# Nanobody variants against a STAS domain-containing protein

The target is a STAS domain-containing protein from Geodermatophilaceae.

Target sequence: MMLSETVDLRFGVIRARGHLTAQGADLLRGTADSLRGSGHSRVVLDLGGVRAADASGLDVLRALRDDFAEDGGELVVQHLARLTAEPV

Starting nanobody, numbered sequentially along the chain: QVQLVESGGGMVQPGGSLRLSCAASGFPFEYYAMSWVRRAPGKGPEWVSYIYAGTGRALYADSVKGRFTISRDNAKNTLYLQMNSLKPEDTALYYCARGGTRYTRARYWGQGTQVTVSS

A model of the two together, with the target as the first chain:
């Protein structure tokens, strides 16, 4: 299970695809931290391309959002709700 | 409340080893990246090492690569720093922190544990 990403450096946007596991969330953390270090206090994480997420991945992602907020920044997570909804 | 308590510091001769521990409580430790930061006399904070939550992958400052090893035990809510081949330049107050990369500052730190390397 792999997660891949593309990055829009102008606007500080990360677009993720694949499966959000704890390992995938670590990849996103590294990218988000790098964007913050380059001057993006607000980083957008677009999960629209993520097909599935497990509980560990979501919990690591929440921890990342907490860390961003504690440093005075913001991690905006888009399309999160559809990953927590049960299948039809 | 988040609490981080460092221990294991002490006085050691150059070339010696120490193992630092950090007991964490008040948060779900296993989901947070953790770091070690040090403050040498008369200097500001210097990031030392960082360990990811999911993979356990580790990053190190160039000044400590090959000598220091960060690790974590999620069952015990404990972060470790194994320090080998210690140098006088490693003398500092060592802090455990939640988050805090070389790019960002951590909000939650312990009280620190003193490491002194001298002959």
């Amino acid at each position: 299970m792999m997660l891949s990403e593309t990055v829009d450096l102008r606007f500080g946007v990360i677009r993720a695809r694949g499966h959000l596991t704890a390992q995938g969330a670590d990849l996103l953390r590294g990218t988000a931290d790098s964007l913050r270090g380059s001057g993006h206090s607000r980083v957008v994480l677009d999960l629209g391309g993520v097909r599935a997420a497990d509980a560990s991945g979501l919990d690591v992602l929440r921890a990342l959002r907490d860390d961003f907020a504690e440093d005075g920044g913001e991690l905006v997570v888009q399309h999160l709700a559809r990953l927590t909804a049960e299948p039809v | 409340q988040v609490q981080l308590v460092e221990s294991g510091g002490g006085m050691v001769q150059p070339g010696g080893s120490l193992r630092l521990s950090c007991a964490a409580s008040g948060f779900p430790f296993e989901y947070y990246a953790m770091s070690w930061v040090r403050r040498a006399p008369g200097k500001g904070p210097e990031w030392v090492s960082y360990i990811y939550a999911g993979t356990g992958r580790a990053l190190y400052a160039d000044s400590v690569k090959g000598r220091f090893t960060i690790s974590r035990d999620n069952a015990k809510n404990t972060l470790y720093l194994q320090m080998n081949s210690l140098k006088p330049e490693d003398t500092a107050l060592y802090y455990c922190a939640r988050g805090g990369t070389r790019y960002t500052r951590a909000r939650y730190w312990g009280q620190g544990t003193q490491v002194t390397v001298s002959s």

All structures and effects on binding described here are computed predictions, not measurements.

## CDR1, CDR2 and their neighbours

Round 1 combines Y31D and T55I, and the predicted verdict is much worse binding. In the starting binder, Y31 of CDR1 rests against target D59 and V60, while T55 of CDR2 touches target Q23 and hydrogen bonds to D26 through both backbone and side chain. The variant cannot be placed reliably. Plausibly, aspartate repels target D59 and isoleucine removes a useful hydroxyl, so the starting design remains the current lead.

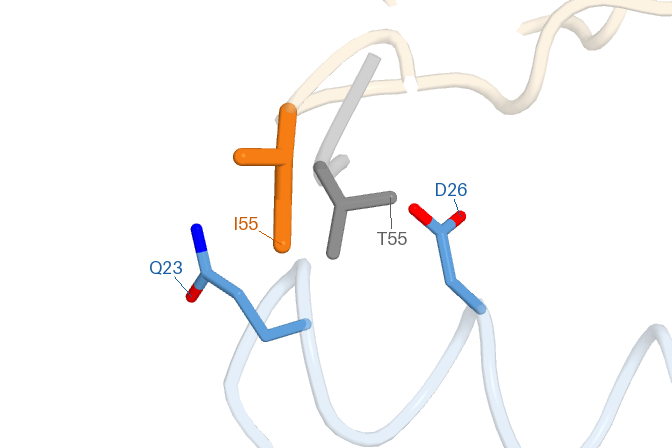
T55I overlaid on the earlier pose, with the old side chain gray, the new one orange, and target Q23 and D26 blue. Throughout, dashed lines are the polar contacts of just the one model drawn; some don't hold up in repeat predictions, and the text doesn't count them.

In round 2, Y50P, T101A and Y108F are predicted to weaken binding greatly. Binder Y50 originally hydrogen bonds to target D33, T101 lies against that same aspartate, and Y108 meets target E70. No dependable complex emerges. Proline removes the hydrogen-bonding group and may disturb its strand, although the mutations cannot be judged separately.

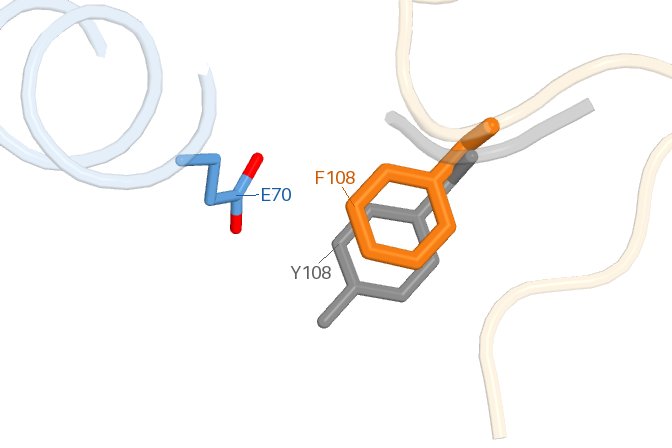
Y108F beside target E70.

Round 3 brings Y31W, Y32N and Y52R, and the modelled grip loosens sharply. Besides Y31, the binder gives up Y32, which contacts target A63 and D67 and hydrogen bonds to D66, and Y52, which covers target D26, R29 and G30. The new contacts are uncertain, but replacing these rings together probably spoils the fit across a broad helical surface.

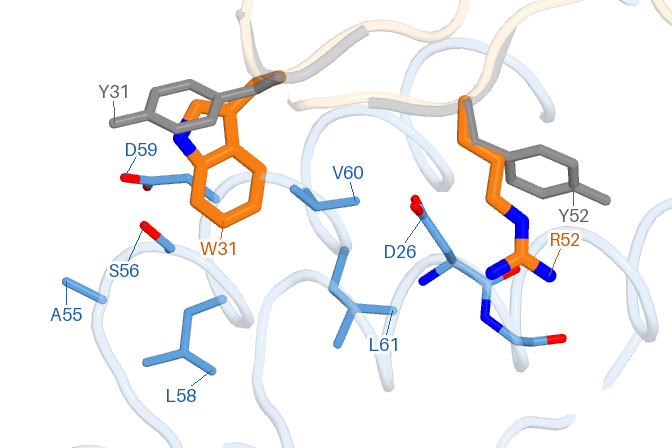
Y31W and Y52R overlaid on the earlier pose, near target D26, D59 and V60.

Adding Y52H alone in round 4 should make binding far weaker. No trustworthy pose remains, and here the loss belongs to a single mutation. Histidine is aromatic but smaller and more polar than tyrosine, so it may cover target D26, R29 and G30 poorly. A glycine in a helix leaves room that a large ring can fill.

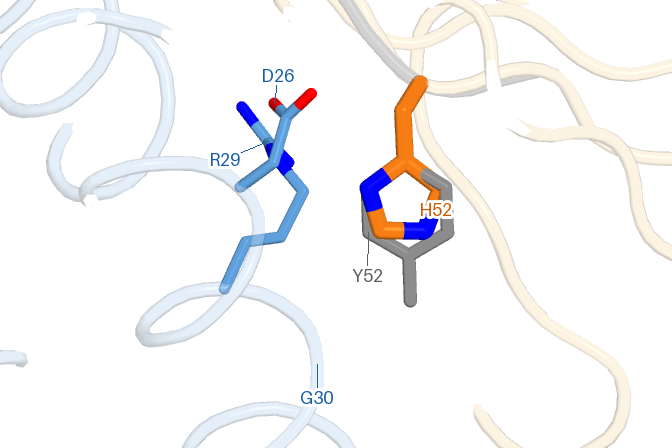
Y52H overlaid on the earlier pose, with target D26, R29 and G30.

Round 5 introduces Y31F, A53S and T101N, and predicted binding is improved. Binder F31 keeps the contacts with target D59 and V60 and adds a backbone hydrogen bond to R29. In CDR3, N101 still touches target D33 and now hydrogen bonds to it, as suits an amide facing a carboxylate. Binder S53 only grazes target D26, R29 and V60, whereas alanine sat against V60. The new hydrogen bonds may explain the gain, but no mutation is isolated, and all three pass into the current lead.

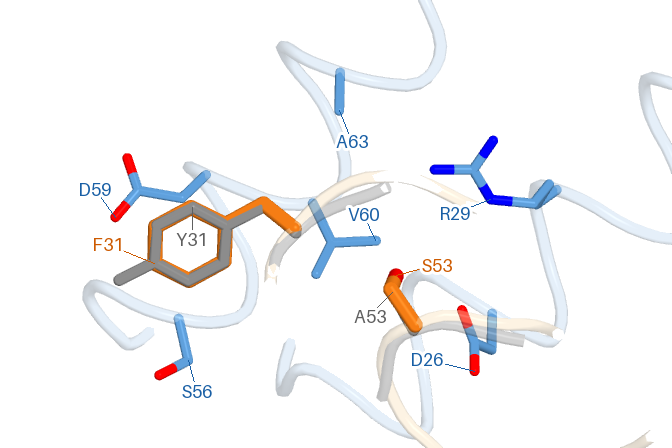
Y31F and A53S with target D26, R29, D59 and V60.

In round 6, F31Y, Y52N and R57H yield a much looser predicted binder. In the current lead, F31 contacts target R29, D59 and V60, Y52 spans target D26, R29 and G30, and R57 has no lasting partner. The variant finds no convincing placement. Losing the ring at 52 is a reasonable suspect given round 4, though the other mutations may contribute.

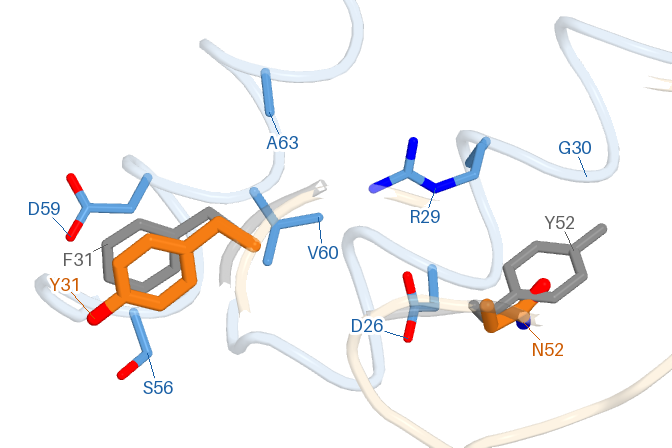
F31Y and Y52N with target D26, R29, G30, D59 and V60.

## CDR3 and the contacts around target R29 and V60

Round 7 tests T55R, T104R and R107H, and the computed call is worse. Binder R104 retains the contacts with target R36 and D71 and forms salt bridges to D33 and D71. However, binder R55 loses the hydrogen bonds to target D26 and merely brushes Q23, while H107 scarcely reaches target E70, which R107 contacted. The backbone hydrogen bond from binder R105 to target D71 also disappears. New salt bridges apparently fail to repay these losses.

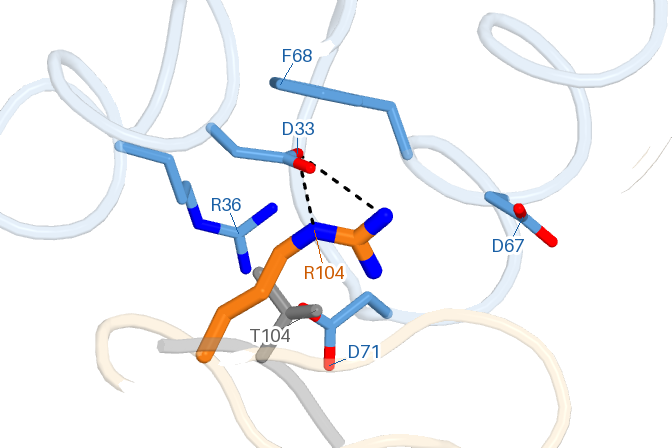
T104R among target D33, R36 and D71.

In round 8, F31Y and R107Y are expected to weaken binding severely. The first adds a hydroxyl to the ring beside target D59 and V60, and the second removes a positive charge beside target E70. Either could be unfavourable at these acidic sites, but without a reliable pose the cause stays open.

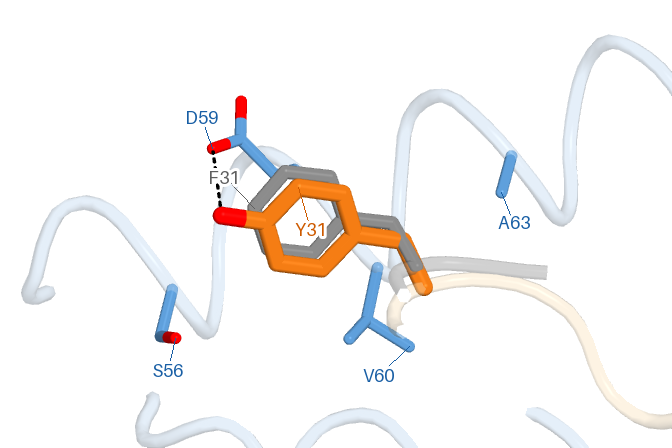
F31Y with target S56, D59, V60 and A63.

With S53R in round 9, the predicted grip loosens greatly. Binder S53 makes only glancing contact with target D26, R29 and V60, and the arginine variant has no well-defined position. Light contact need not mean spare room: arginine may be too long for this site, and its charge may repel target R29.

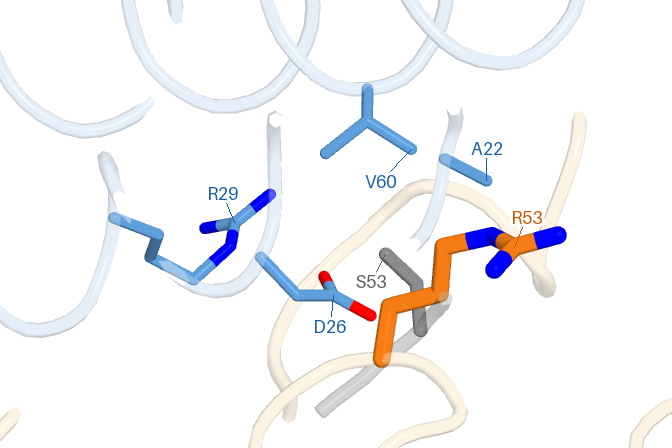
S53R with target A22, D26, R29 and V60.

Adding F31Y, A33I and N101S in round 10 should make binding much weaker. In the current lead, F31 meets target D59 and V60, A33 touches target R29, and N101 hydrogen bonds to target D33. The replacements cannot be located with confidence. Serine may be too short to reach the aspartate, and isoleucine, branched close to the backbone, may fit awkwardly, but neither effect is separated from that of tyrosine.

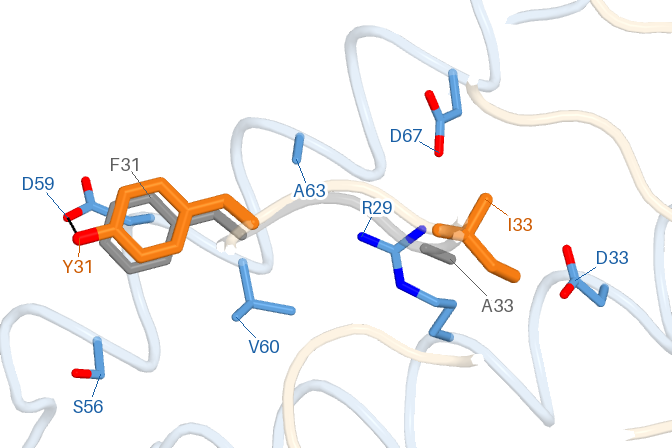
F31Y and A33I with target R29, D33, D59 and V60.

Round 11 combines F31W, A33E and T104Y, and modelled binding is badly impaired. Each enlarges a contacting side chain: binder 31 faces target D59 and V60, 33 faces target R29, and 104 faces target R36 and D71. Glutamate could in principle pair with R29, yet no credible complex results. The added bulk may outweigh any attraction.

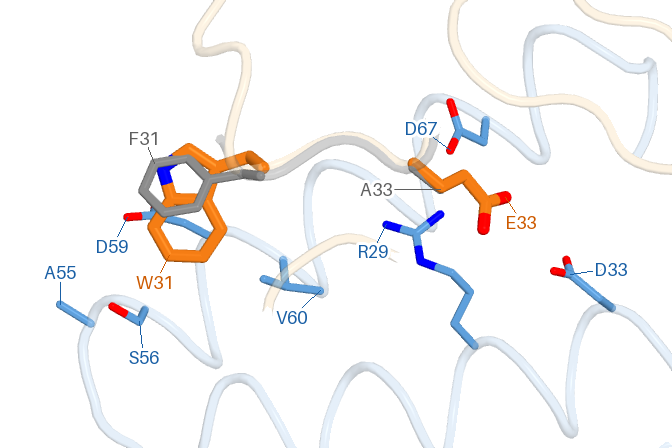
F31W and A33E overlaid on the earlier pose, near target R29, D33, D59 and V60.

## CDR2 and CDR3 along target D26 to D33

Y52R, applied alone in round 12, yields a far looser predicted binder. The tyrosine lies across target D26, R29 and G30, whereas the arginine variant has no reliable arrangement. Together with the histidine result, this suggests that the site favours a broad, neutral ring over a positive charge, despite the nearby aspartate.

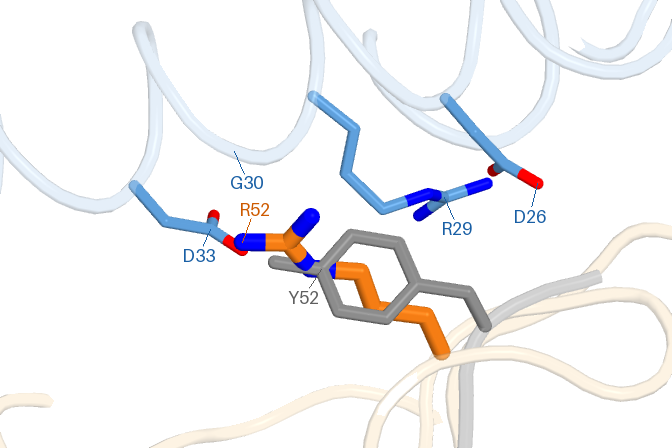
Y52R with target D26, R29, G30 and D33.

Round 13 tests R57E, and the predicted verdict is much worse. Binder R57 has no persistent target contact and the variant has no dependable pose, so contacts do not explain the result. One possibility is longer-range repulsion between the new glutamate and this largely acidic face of the target.

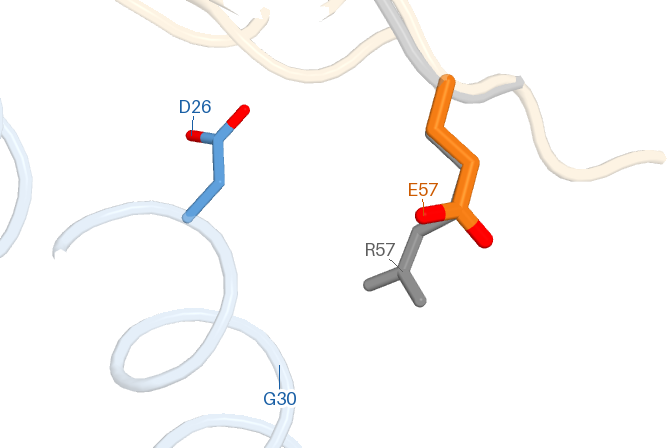
R57E overlaid on the earlier pose, with target D26 and G30.

In round 14, N101D and R105N are predicted to weaken binding greatly. Binder N101 hydrogen bonds to target D33, and R105 makes a backbone hydrogen bond to target D71. The variant's contacts are unresolved. Aspartate would set like charges together at D33, while losing arginine removes a positive charge near D71, so both mutations may worsen the electrostatic match.

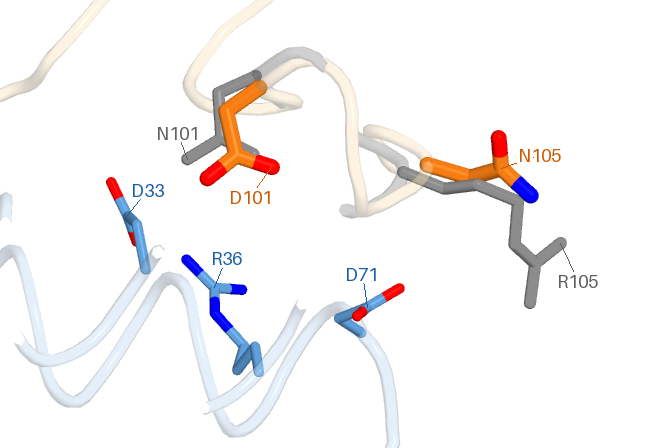
N101D and R105N with target D33, R36 and D71.

With S53A in round 15, the modelled grip tightens. Restoring the starting alanine replaces serine's faint contacts with firm packing against target V60, probably because a methyl group suits valine better than a hydroxyl does. The gain comes even though binder F31 loses its backbone hydrogen bond to target R29. This variant becomes the current lead, and it suggests that round 5 improved in spite of A53S.

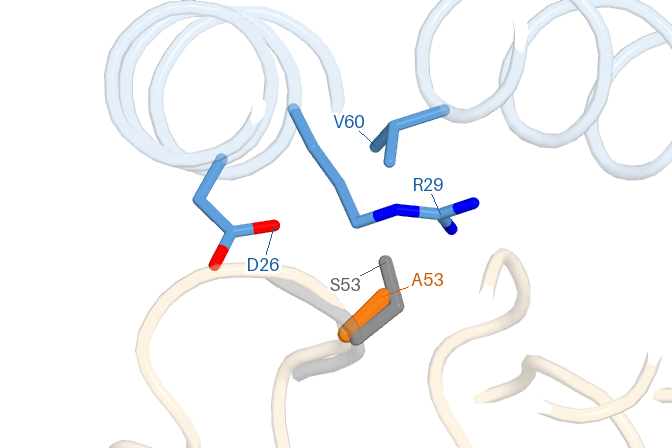
S53A with target D26, R29 and V60.

## CDR1 and the acidic contacts of the other loops

Adding E30R and F31Y in round 16 should make binding weaker. Binder position 30 has no consistent target contact in either form, and both rings at 31 rest against target D59 and V60, so the contacts offer no explanation. Every variant that restores Y31 fares worse, which hints at a preference for phenylalanine, but each carries other mutations too.

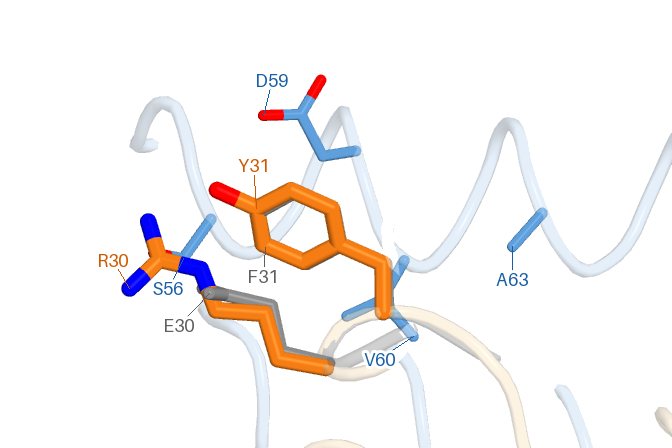
F31Y and E30R with target S56, D59, V60 and A63.

Round 17 pairs P28S with A33L, and computed binding is improved. Binder position 28 makes no sustained target contact before or after. Binder L33 lies against target R29 as alanine did, while the hydrogen bond from binder Y50 to target D33 is lost. Leucine may cover the arginine's hydrocarbon stem more fully, although serine could also help by altering the loop. Both mutations enter the current lead.

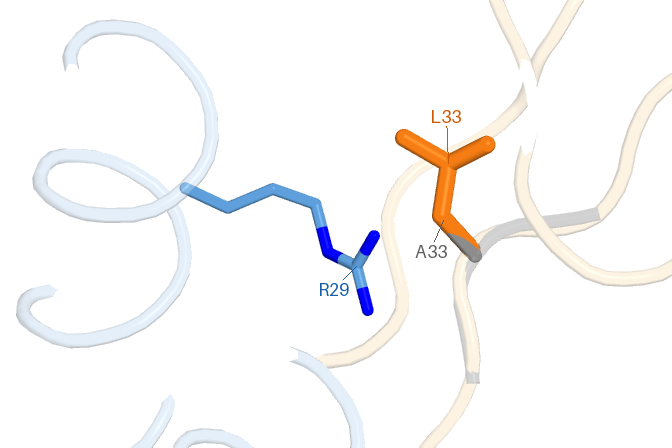
A33L beside target R29.

In round 18, G54E, R98N and Y108W yield a much looser predicted binder. In the current lead, G54 makes a backbone hydrogen bond to target D26, R98 forms a salt bridge with target D67, and Y108 touches target E70. The variant cannot be positioned reliably. Glutamate likely crowds and repels D26, asparagine cannot keep the salt bridge, and tryptophan adds bulk, but their individual costs are unknown.

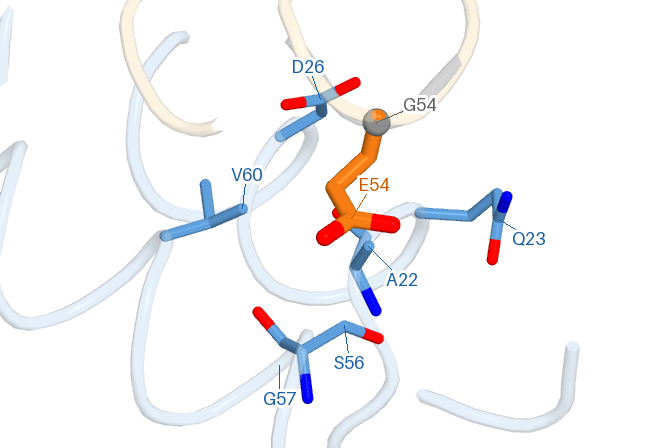
G54E overlaid on the earlier pose, near target A22, Q23, D26 and V60.

## The whole interface

The best design is that of round 17. It carries P28S, Y31F, A33L and T101N and is predicted to bind far better than the start, with moderate confidence in its modelled interface.

Final sequence: QVQLVESGGGMVQPGGSLRLSCAASGFSFEFYLMSWVRRAPGKGPEWVSYIYAGTGRALYADSVKGRFTISRDNAKNTLYLQMNSLKPEDTALYYCARGGNRYTRARYWGQGTQVTVSS

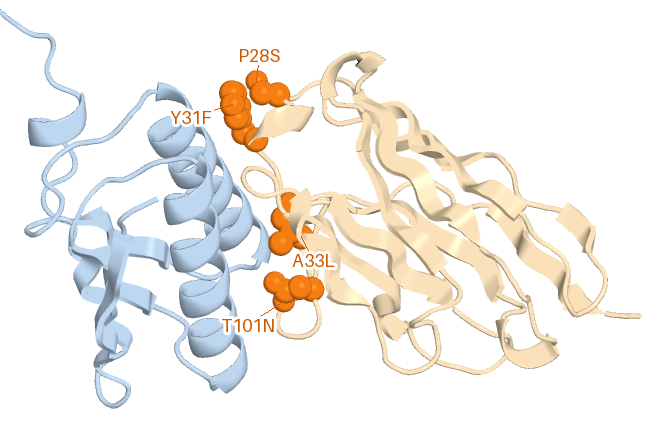
The final complex, with the target pale blue, the binder pale orange, and side chains that differ from the start as orange spheres.

The predictions favour a binder that lays aromatic and nonpolar side chains against the target's helices. The clearest evidence supports tyrosine at binder 52, over target D26 and R29, and a small alanine at 53, against target V60. Phenylalanine at 31, beside target D59 and V60, and leucine at 33, against target R29, are favoured in combination with other mutations.

Around these contacts, the favoured design meets the target's acids with hydrogen bond donors and positive charge. Binder G54 and T55 engage target D26, N101 engages target D33, Y32 engages target D66, and R98 pairs with target D67. Binder Y103 and T104 cover the target from D33 to G37, while R107 and Y108 rest against target E70.

The predictions disfavour histidine or arginine at binder 52, serine or arginine at 53, and glutamate at 57, even though that position lacks a regular partner. Combinations that introduce acids at 31, 33, 54 or 101, or that replace T55, also fare poorly. Extra positive charge is no general remedy on this acidic surface, where the modelled gains appear to depend on close fit and well-placed hydrogen bonds.